The target is the serine/threonine-protein kinase RsbW from Pseudonocardiaceae.

Target sequence: MTETQSEVSVEDEPRAPNNVEVRVAANLEQLSVLRAVAAHIAMREDFDLDAIADLKMAVDEVCSTLIMRATPGSTLTCRFQANGNDITVQATVLSDSDSTPSRESFGWRVLTTLTDTVNTWIAPASADPGGYLTHIELVKRRGSASG

Starting minibinder sequence: MDKEEFKRELRRRIREAIRNRSPKSLRELMEFILRYSGGDDPEEWLDRLRRFFEEEDRRRRRR

All structures and binding outcomes described here are computed predictions, and none has been measured.

## Candidate 1

The starting design, the first reference, receives R48Q + L49S + E55L in helix 3. Binder Arg48 pairs with target Glu61 and touches Ser64, Leu49 rests on target Met57, and Glu55 pairs with target Arg35. Predicted binding is greatly reduced, and no reliable pose emerges. Losing salt bridges and a hydrophobic contact together may unseat this helix.

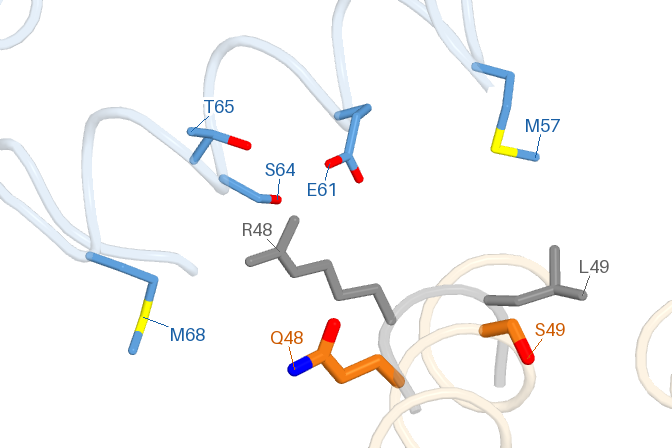
R48Q + L49S overlaid on the reference pose near target Met57, Glu61 and Ser64, with old side chains gray, new ones orange and target residues blue. Here and below, any dashes link polar atoms that lie close in one sampled model; the text counts only contacts that most of the models share.

## Candidate 2

I14M replaces a helix 1 isoleucine that lies against target Met57 and Leu114. The candidate comes out behind in the prediction. Methionine touches the same residues, so the contacts do not explain the decline.

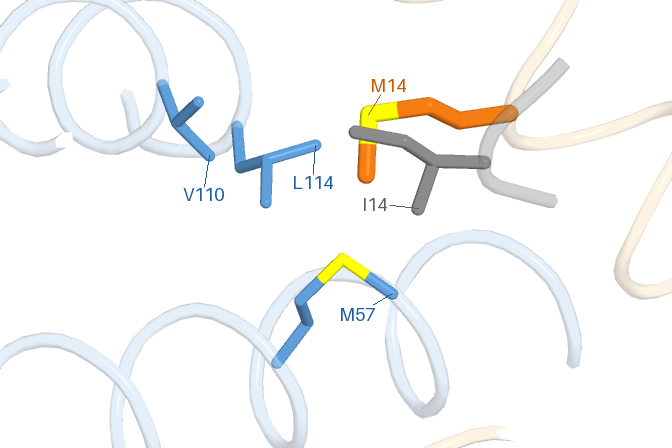
I14M beside target Met57, Val110 and Leu114.

## Candidate 3

R19Y + I33E + P42Y alters all three helices. Binder Arg19 forms a salt bridge with target Asp50, while Ile33 and Pro42 contact target Phe106. The predicted effect is strongly negative, with the binder's placement uncertain. A lost charge pair and a carboxylate beside an aromatic ring are both plausible causes.

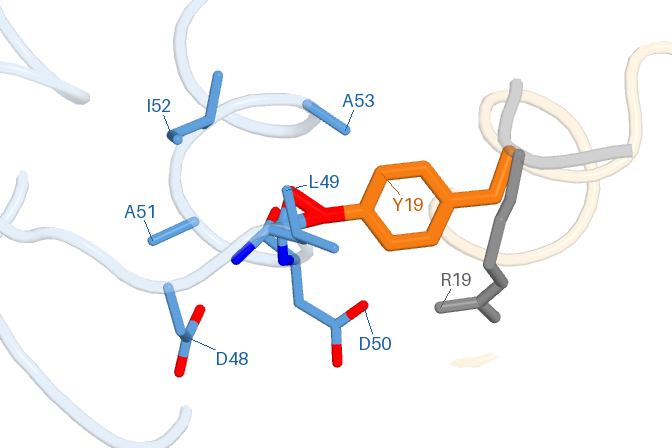
R19Y near target Asp48, Asp50 and Ala53.

## Candidate 4

R11N shortens a helix 1 residue that hydrogen-bonds to the backbone of target Thr113. This single edit is predicted to be severely damaging and leaves no dependable pose. Asparagine can also donate hydrogen bonds, but probably lacks the reach to replace arginine here.

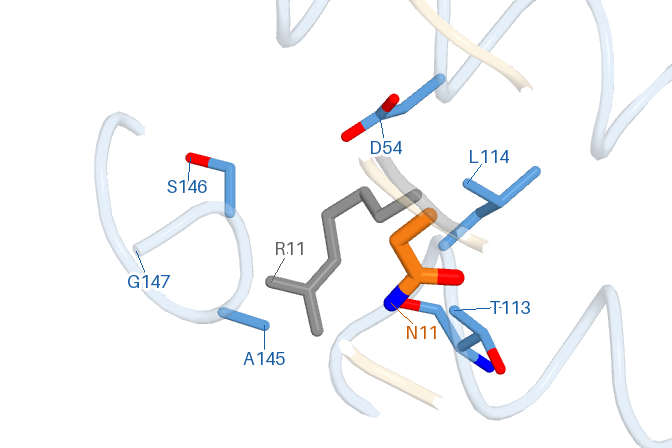
R11N overlaid on the reference pose near target Asp54, Thr113 and Leu114.

## Candidate 5

R15F + R19L + E56P replaces three charged binder residues. Arg15 pairs with target Asp50 and Asp54, Arg19 with Asp50, and Glu56 with target Arg35. The candidate falls far behind in the prediction and cannot be placed reliably. Hydrophobic side chains presumably leave the target's acidic patch without partners, and proline may distort helix 3.

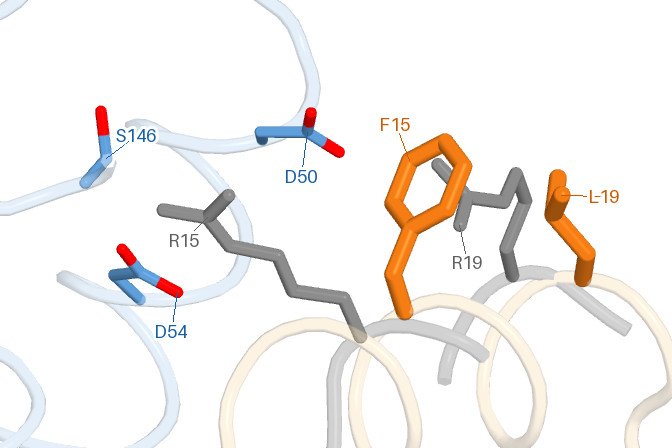
R15F + R19L overlaid on the reference pose near target Asp50 and Asp54.

## Candidate 6

L10E + I14L + E55G changes binder Leu10, which touches target Phe106 and Thr113, Ile14, which touches target Met57 and Leu114, and Glu55, the partner of target Arg35. Predicted binding is sharply reduced, with no clear pose. Burying a charge at position 10 is a likely cost, although the edits cannot be separated.

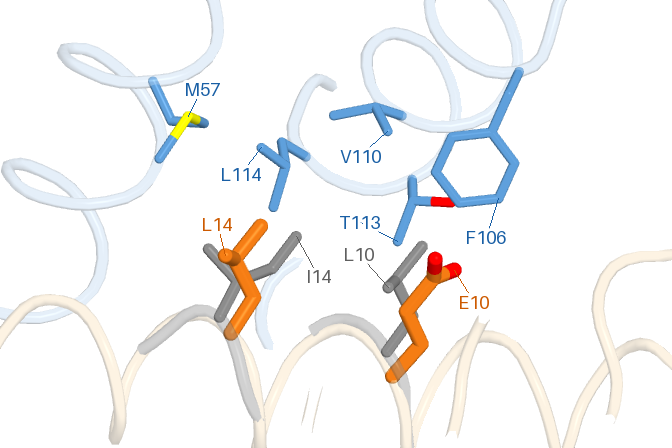
L10E + I14L overlaid on the reference pose near target Met57, Phe106, Thr113 and Leu114.

## Candidate 7

I18Y + R48Y introduces two tyrosines. In the reference, binder Ile18 sits against target Ala53 and Met57, and Arg48 meets target Glu61 and Ser64. The pair is predicted to be highly damaging, and its contacts are unresolved. Tyrosine cannot preserve the Glu61 salt bridge and may be too bulky at position 18.

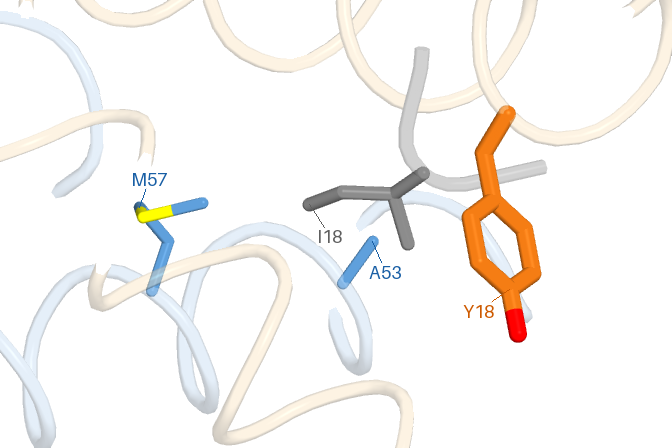
I18Y overlaid on the reference pose beside target Ala53 and Met57.

## Candidate 8

R48P changes only the helix 3 arginine that engages target Glu61 and Ser64. The predicted effect is strongly negative, with no settled pose. Proline both removes the charge and interrupts helical hydrogen bonding, so either could be responsible.

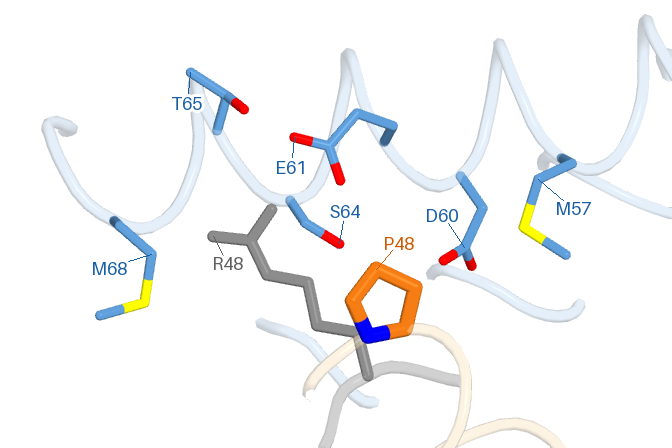
R48P overlaid on the reference pose near target Asp60, Glu61 and Ser64.

## Candidate 9

I18M + R48Y revisits binder Ile18, on target Ala53 and Met57, and Arg48, on target Glu61 and Ser64. Predicted binding is again greatly reduced and the placement uncertain. Every candidate that replaces Arg48 shares this result, suggesting that the arginine matters, although none tests its charge alone.

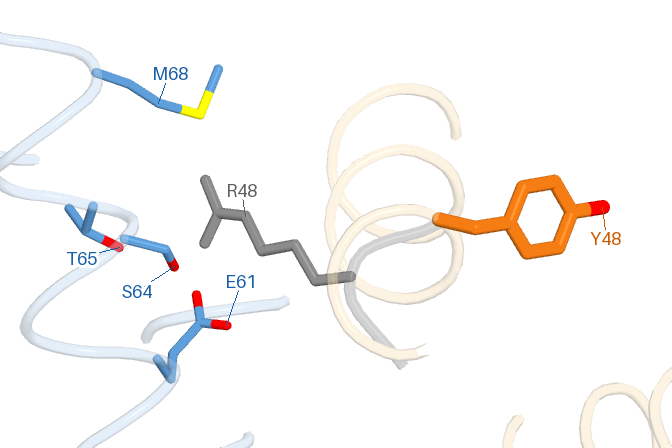
R48Y near target Glu61, Ser64, Thr65 and Met68.

## Candidate 10

F6D + I33L + S37Q alters three binder residues around target Phe106. Phe6 also touches target Arg109, to which Ser37 makes a backbone hydrogen bond. The candidate comes out far behind in the prediction, without a trustworthy pose. Exchanging an aromatic ring for aspartate may break up the hydrophobic cluster, though the other edits could contribute.

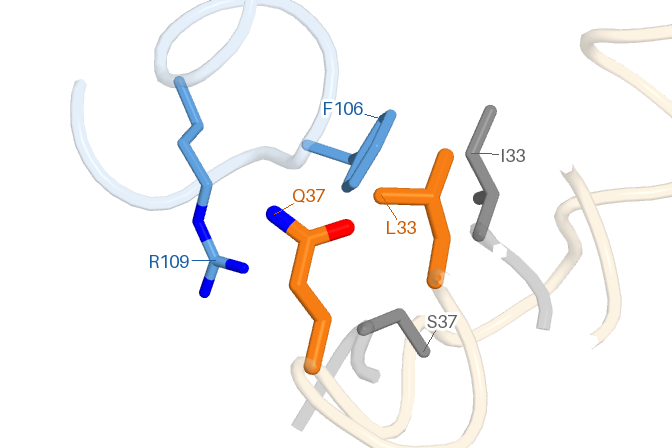
I33L + S37Q overlaid on the reference pose near target Phe106 and Arg109.

## Candidate 11

L10K + E56D affects binder Leu10, next to target Phe106 and Thr113, and Glu56, paired with target Arg35. The combination is predicted to be very damaging, and no reliable contacts can be assigned. Together with candidate 6, it suggests that position 10 accommodates neither charge, although both candidates carry other edits.

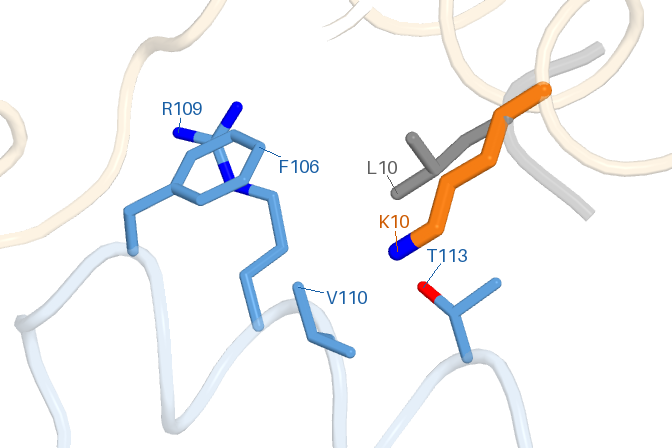
L10K overlaid on the reference pose near target Phe106, Val110 and Thr113.

## Candidate 12

I14W enlarges the helix 1 residue facing target Met57 and Leu114. Predicted binding is improved, and this candidate becomes the reference.

Trp14 keeps both contacts, extends to target Ala53 and Asp54, and hydrogen-bonds to Asp54. Its indole probably suits this site by combining a broad nonpolar face with a polar NH. Elsewhere, binder Arg48 gains a salt bridge to target Asp60 and a hydrogen bond to Ser64, and binder Tyr36 gains a backbone hydrogen bond to target Arg109. Binder Arg21 no longer lies near the like charge of target Lys56, while binder Ile18 and Glu56 lose target Met57 and Arg35, respectively.

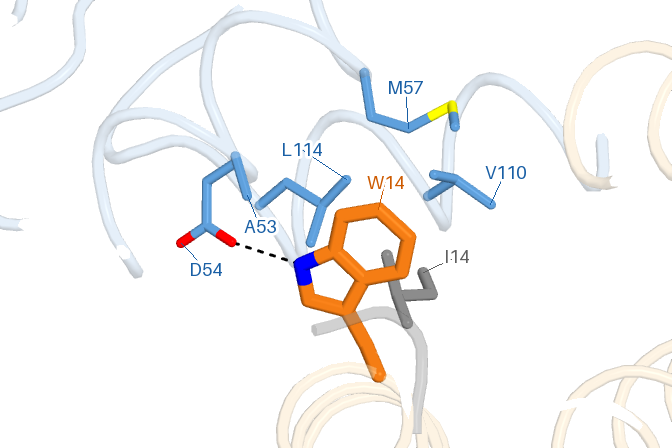
I14W among target Ala53, Asp54, Met57 and Leu114.

## Candidate 13

G39I + E55D changes a binder loop glycine with no stable target contact and the glutamate paired with target Arg35. The candidate comes out ahead in the prediction, and both edits are carried forward. Ile39 joins the cluster around target Phe106, and Asp55 lies against Arg35 while keeping the salt bridge, although binder Tyr36 loses its hydrogen bond. Either fuller burial of the ring or a snugger charge pair could explain the gain.

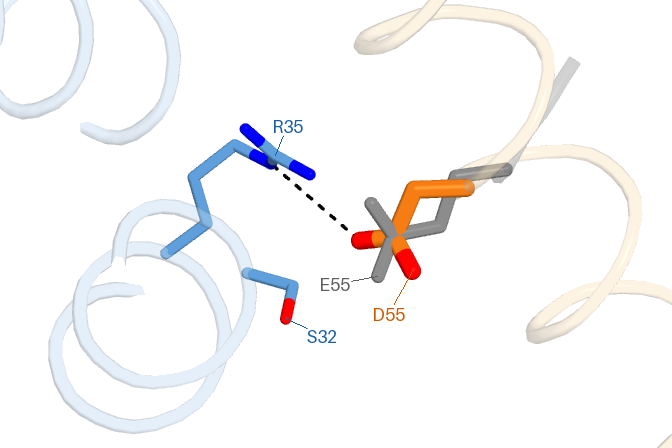
E55D near target Ser32 and Arg35.

## Candidate 14

K3E + L34E + E56D replaces binder Lys3 and Leu34, neither in steady contact with the target, and Glu56, which now pairs with target Lys56. The predicted effect is positive, and all three edits enter the reference. Glu3 rests against target Arg109 and forms a salt bridge with it, Glu34 makes no stable contact, and Asp56 retains Lys56. Binder Lys7 also gains a hydrogen bond to target Thr112. Charge reversal beside Arg109 is the most evident explanation, but it is not tested alone.

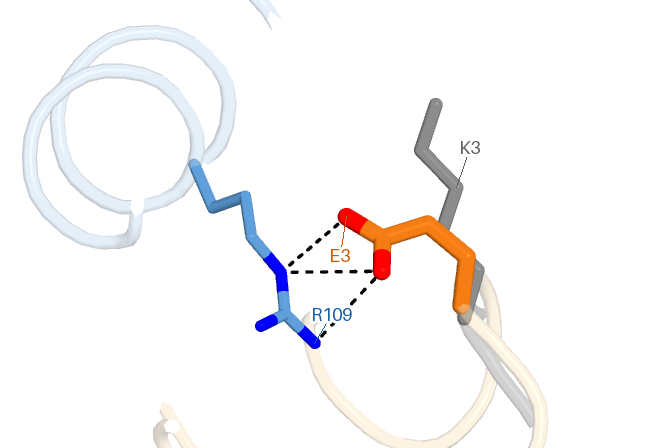
K3E beside target Arg109.

## Candidate 15

I33G + D56E removes the helix 2 side chain that touches target Phe106 and lengthens the aspartate paired with target Lys56. Predicted binding is reduced. The binder adopts a different pose in which neither new residue holds a steady contact. Glycine may leave a gap in the Phe106 cluster and loosen the helix.

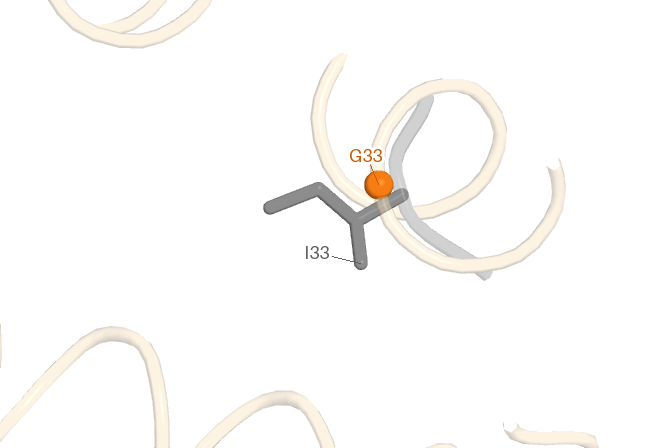
I33G with the reference binder overlaid on the candidate's pose, and no target residue near enough to draw.

## Candidate 16

I33G + D55E combines the same removal beside target Phe106 with a lengthening of binder Asp55, the partner of target Arg35. This candidate also comes out behind in the prediction. The pose again changes, and neither edited position keeps a stable contact. The shared loss of Ile33 is the simplest reading of both results.

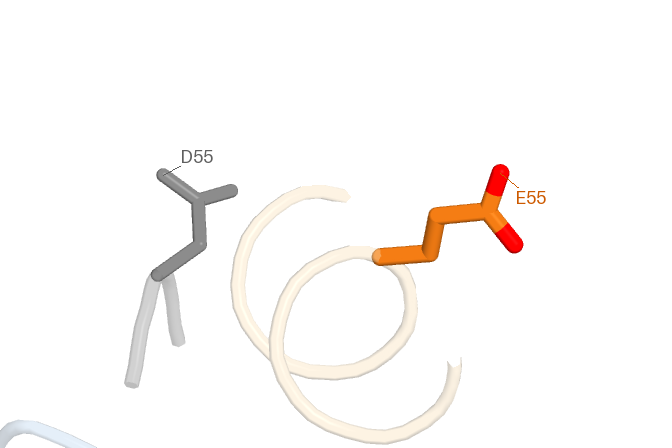
D55E with the reference binder overlaid on the candidate's pose, and no target residue within drawing range.

## Candidate 17

W14M + D56E replaces binder Trp14, which covers target Ala53, Met57 and Leu114 and hydrogen-bonds to Asp54, and binder Asp56, paired with target Lys56. The predicted effect is strongly negative. Met14 touches only target Val110 and Leu114, and binder Trp45 and Arg48 lose target Met57 and Asp60, respectively. Glu56 pairs with both target Arg35 and Lys56, and binder Phe52 reaches Asp60, but these gains apparently cannot offset the missing indole.

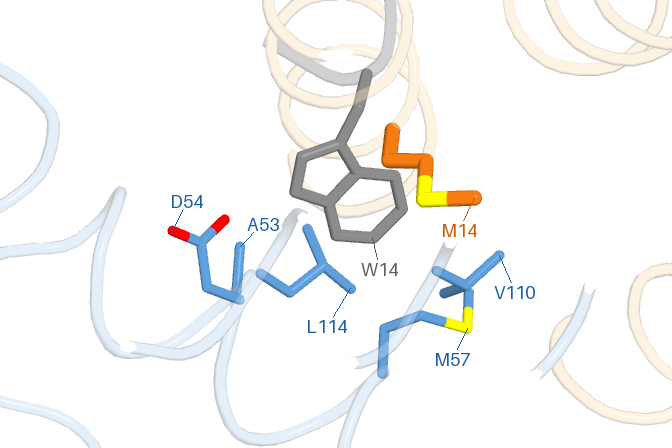
W14M among target Ala53, Asp54, Met57, Val110 and Leu114.

## Candidate 18

D56E + R59E edits the partner of target Lys56 and a helix 3 arginine without a stable contact. Predicted binding is essentially unchanged, and the reference is retained. Glu56 keeps the salt bridge, while Glu59 only grazes target Ser32 and Lys56. Position 56 seems to accept either acid, which points to the accompanying edits as the likelier causes in candidates 15 and 17.

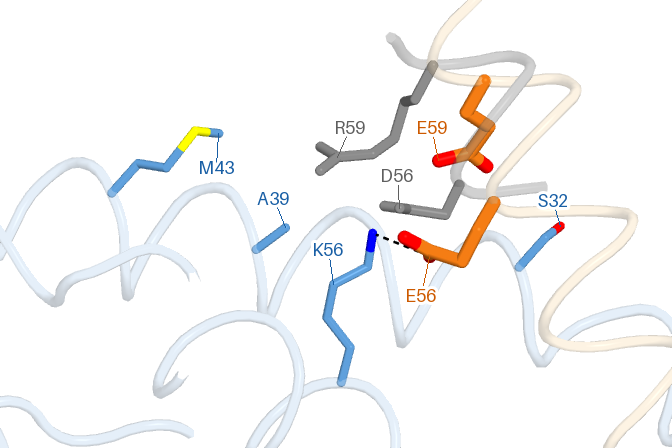
D56E + R59E near target Ser32, Ala39, Met43 and Lys56.

## Candidate 19

W14M + R35K + L46I changes Trp14, at target Ala53, Asp54, Met57 and Leu114, along with the binder's own Arg35 and Leu46, neither of which steadily touches the target. The set is predicted to be severely damaging. Lys35 and Ile46 likewise make no stable contact. Met14 reaches target Met57, Val110 and Leu114 but lacks the Asp54 hydrogen bond, and binder Trp45 and Arg48 again lose Met57 and Asp60. The repeated pattern suggests that Trp14 also helps seat helix 3.

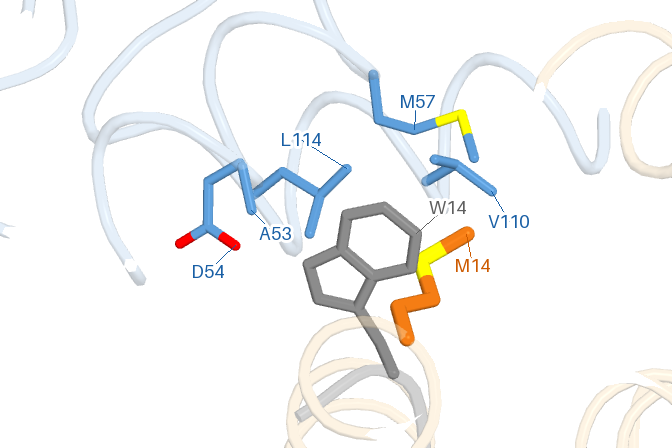
W14M beside target Ala53, Asp54, Met57, Val110 and Leu114.

## The resulting design and what the predictions favor

The best design is candidate 14, which carries K3E + I14W + L34E + G39I + E55D + E56D. It comes out far ahead of the start in the prediction, with a confidently modelled interface.

Final sequence: MDEEEFKRELRRRWREAIRNRSPKSLRELMEFIERYSGIDDPEEWLDRLRRFFEDDDRRRRRR

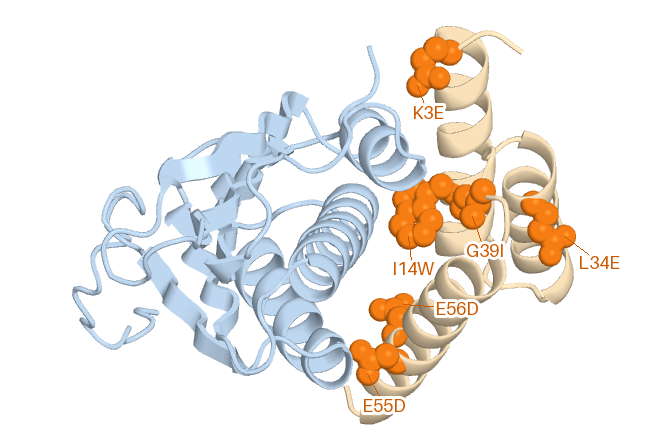
The final complex, with the target pale blue, the binder pale orange and side chains that differ from the start as orange spheres.

The predictions favor a binder that covers two adjoining hydrophobic areas. Around target Met57 and Leu114, tryptophan at binder position 14 outperforms isoleucine and methionine, probably because it offers both bulk and a hydrogen bond to target Asp54. Binder Trp45 and Phe52 also cover Met57. Around target Phe106 and Val110, the favored arrangement has nonpolar side chains at binder positions 6, 10, 33 and 39, with Trp45 spanning both areas.

At the margins, the predictions favor complementary polar groups. Binder Arg15 and Arg19 meet the target's Asp50 and Asp54 patch, Arg48 meets target Asp60 and Glu61, and the long Arg11 reaches target Thr113. Acids at binder positions 3, 55 and 56 face target Arg109, Arg35 and Lys56, respectively.

Single edits argue against asparagine at binder position 11, methionine at 14 and proline at 48. With less certainty, because the edits come in groups, the predictions also disfavor charges at positions 6, 10 and 33, glycine at 33, and neutral replacements for the arginines that face the target's acidic residues.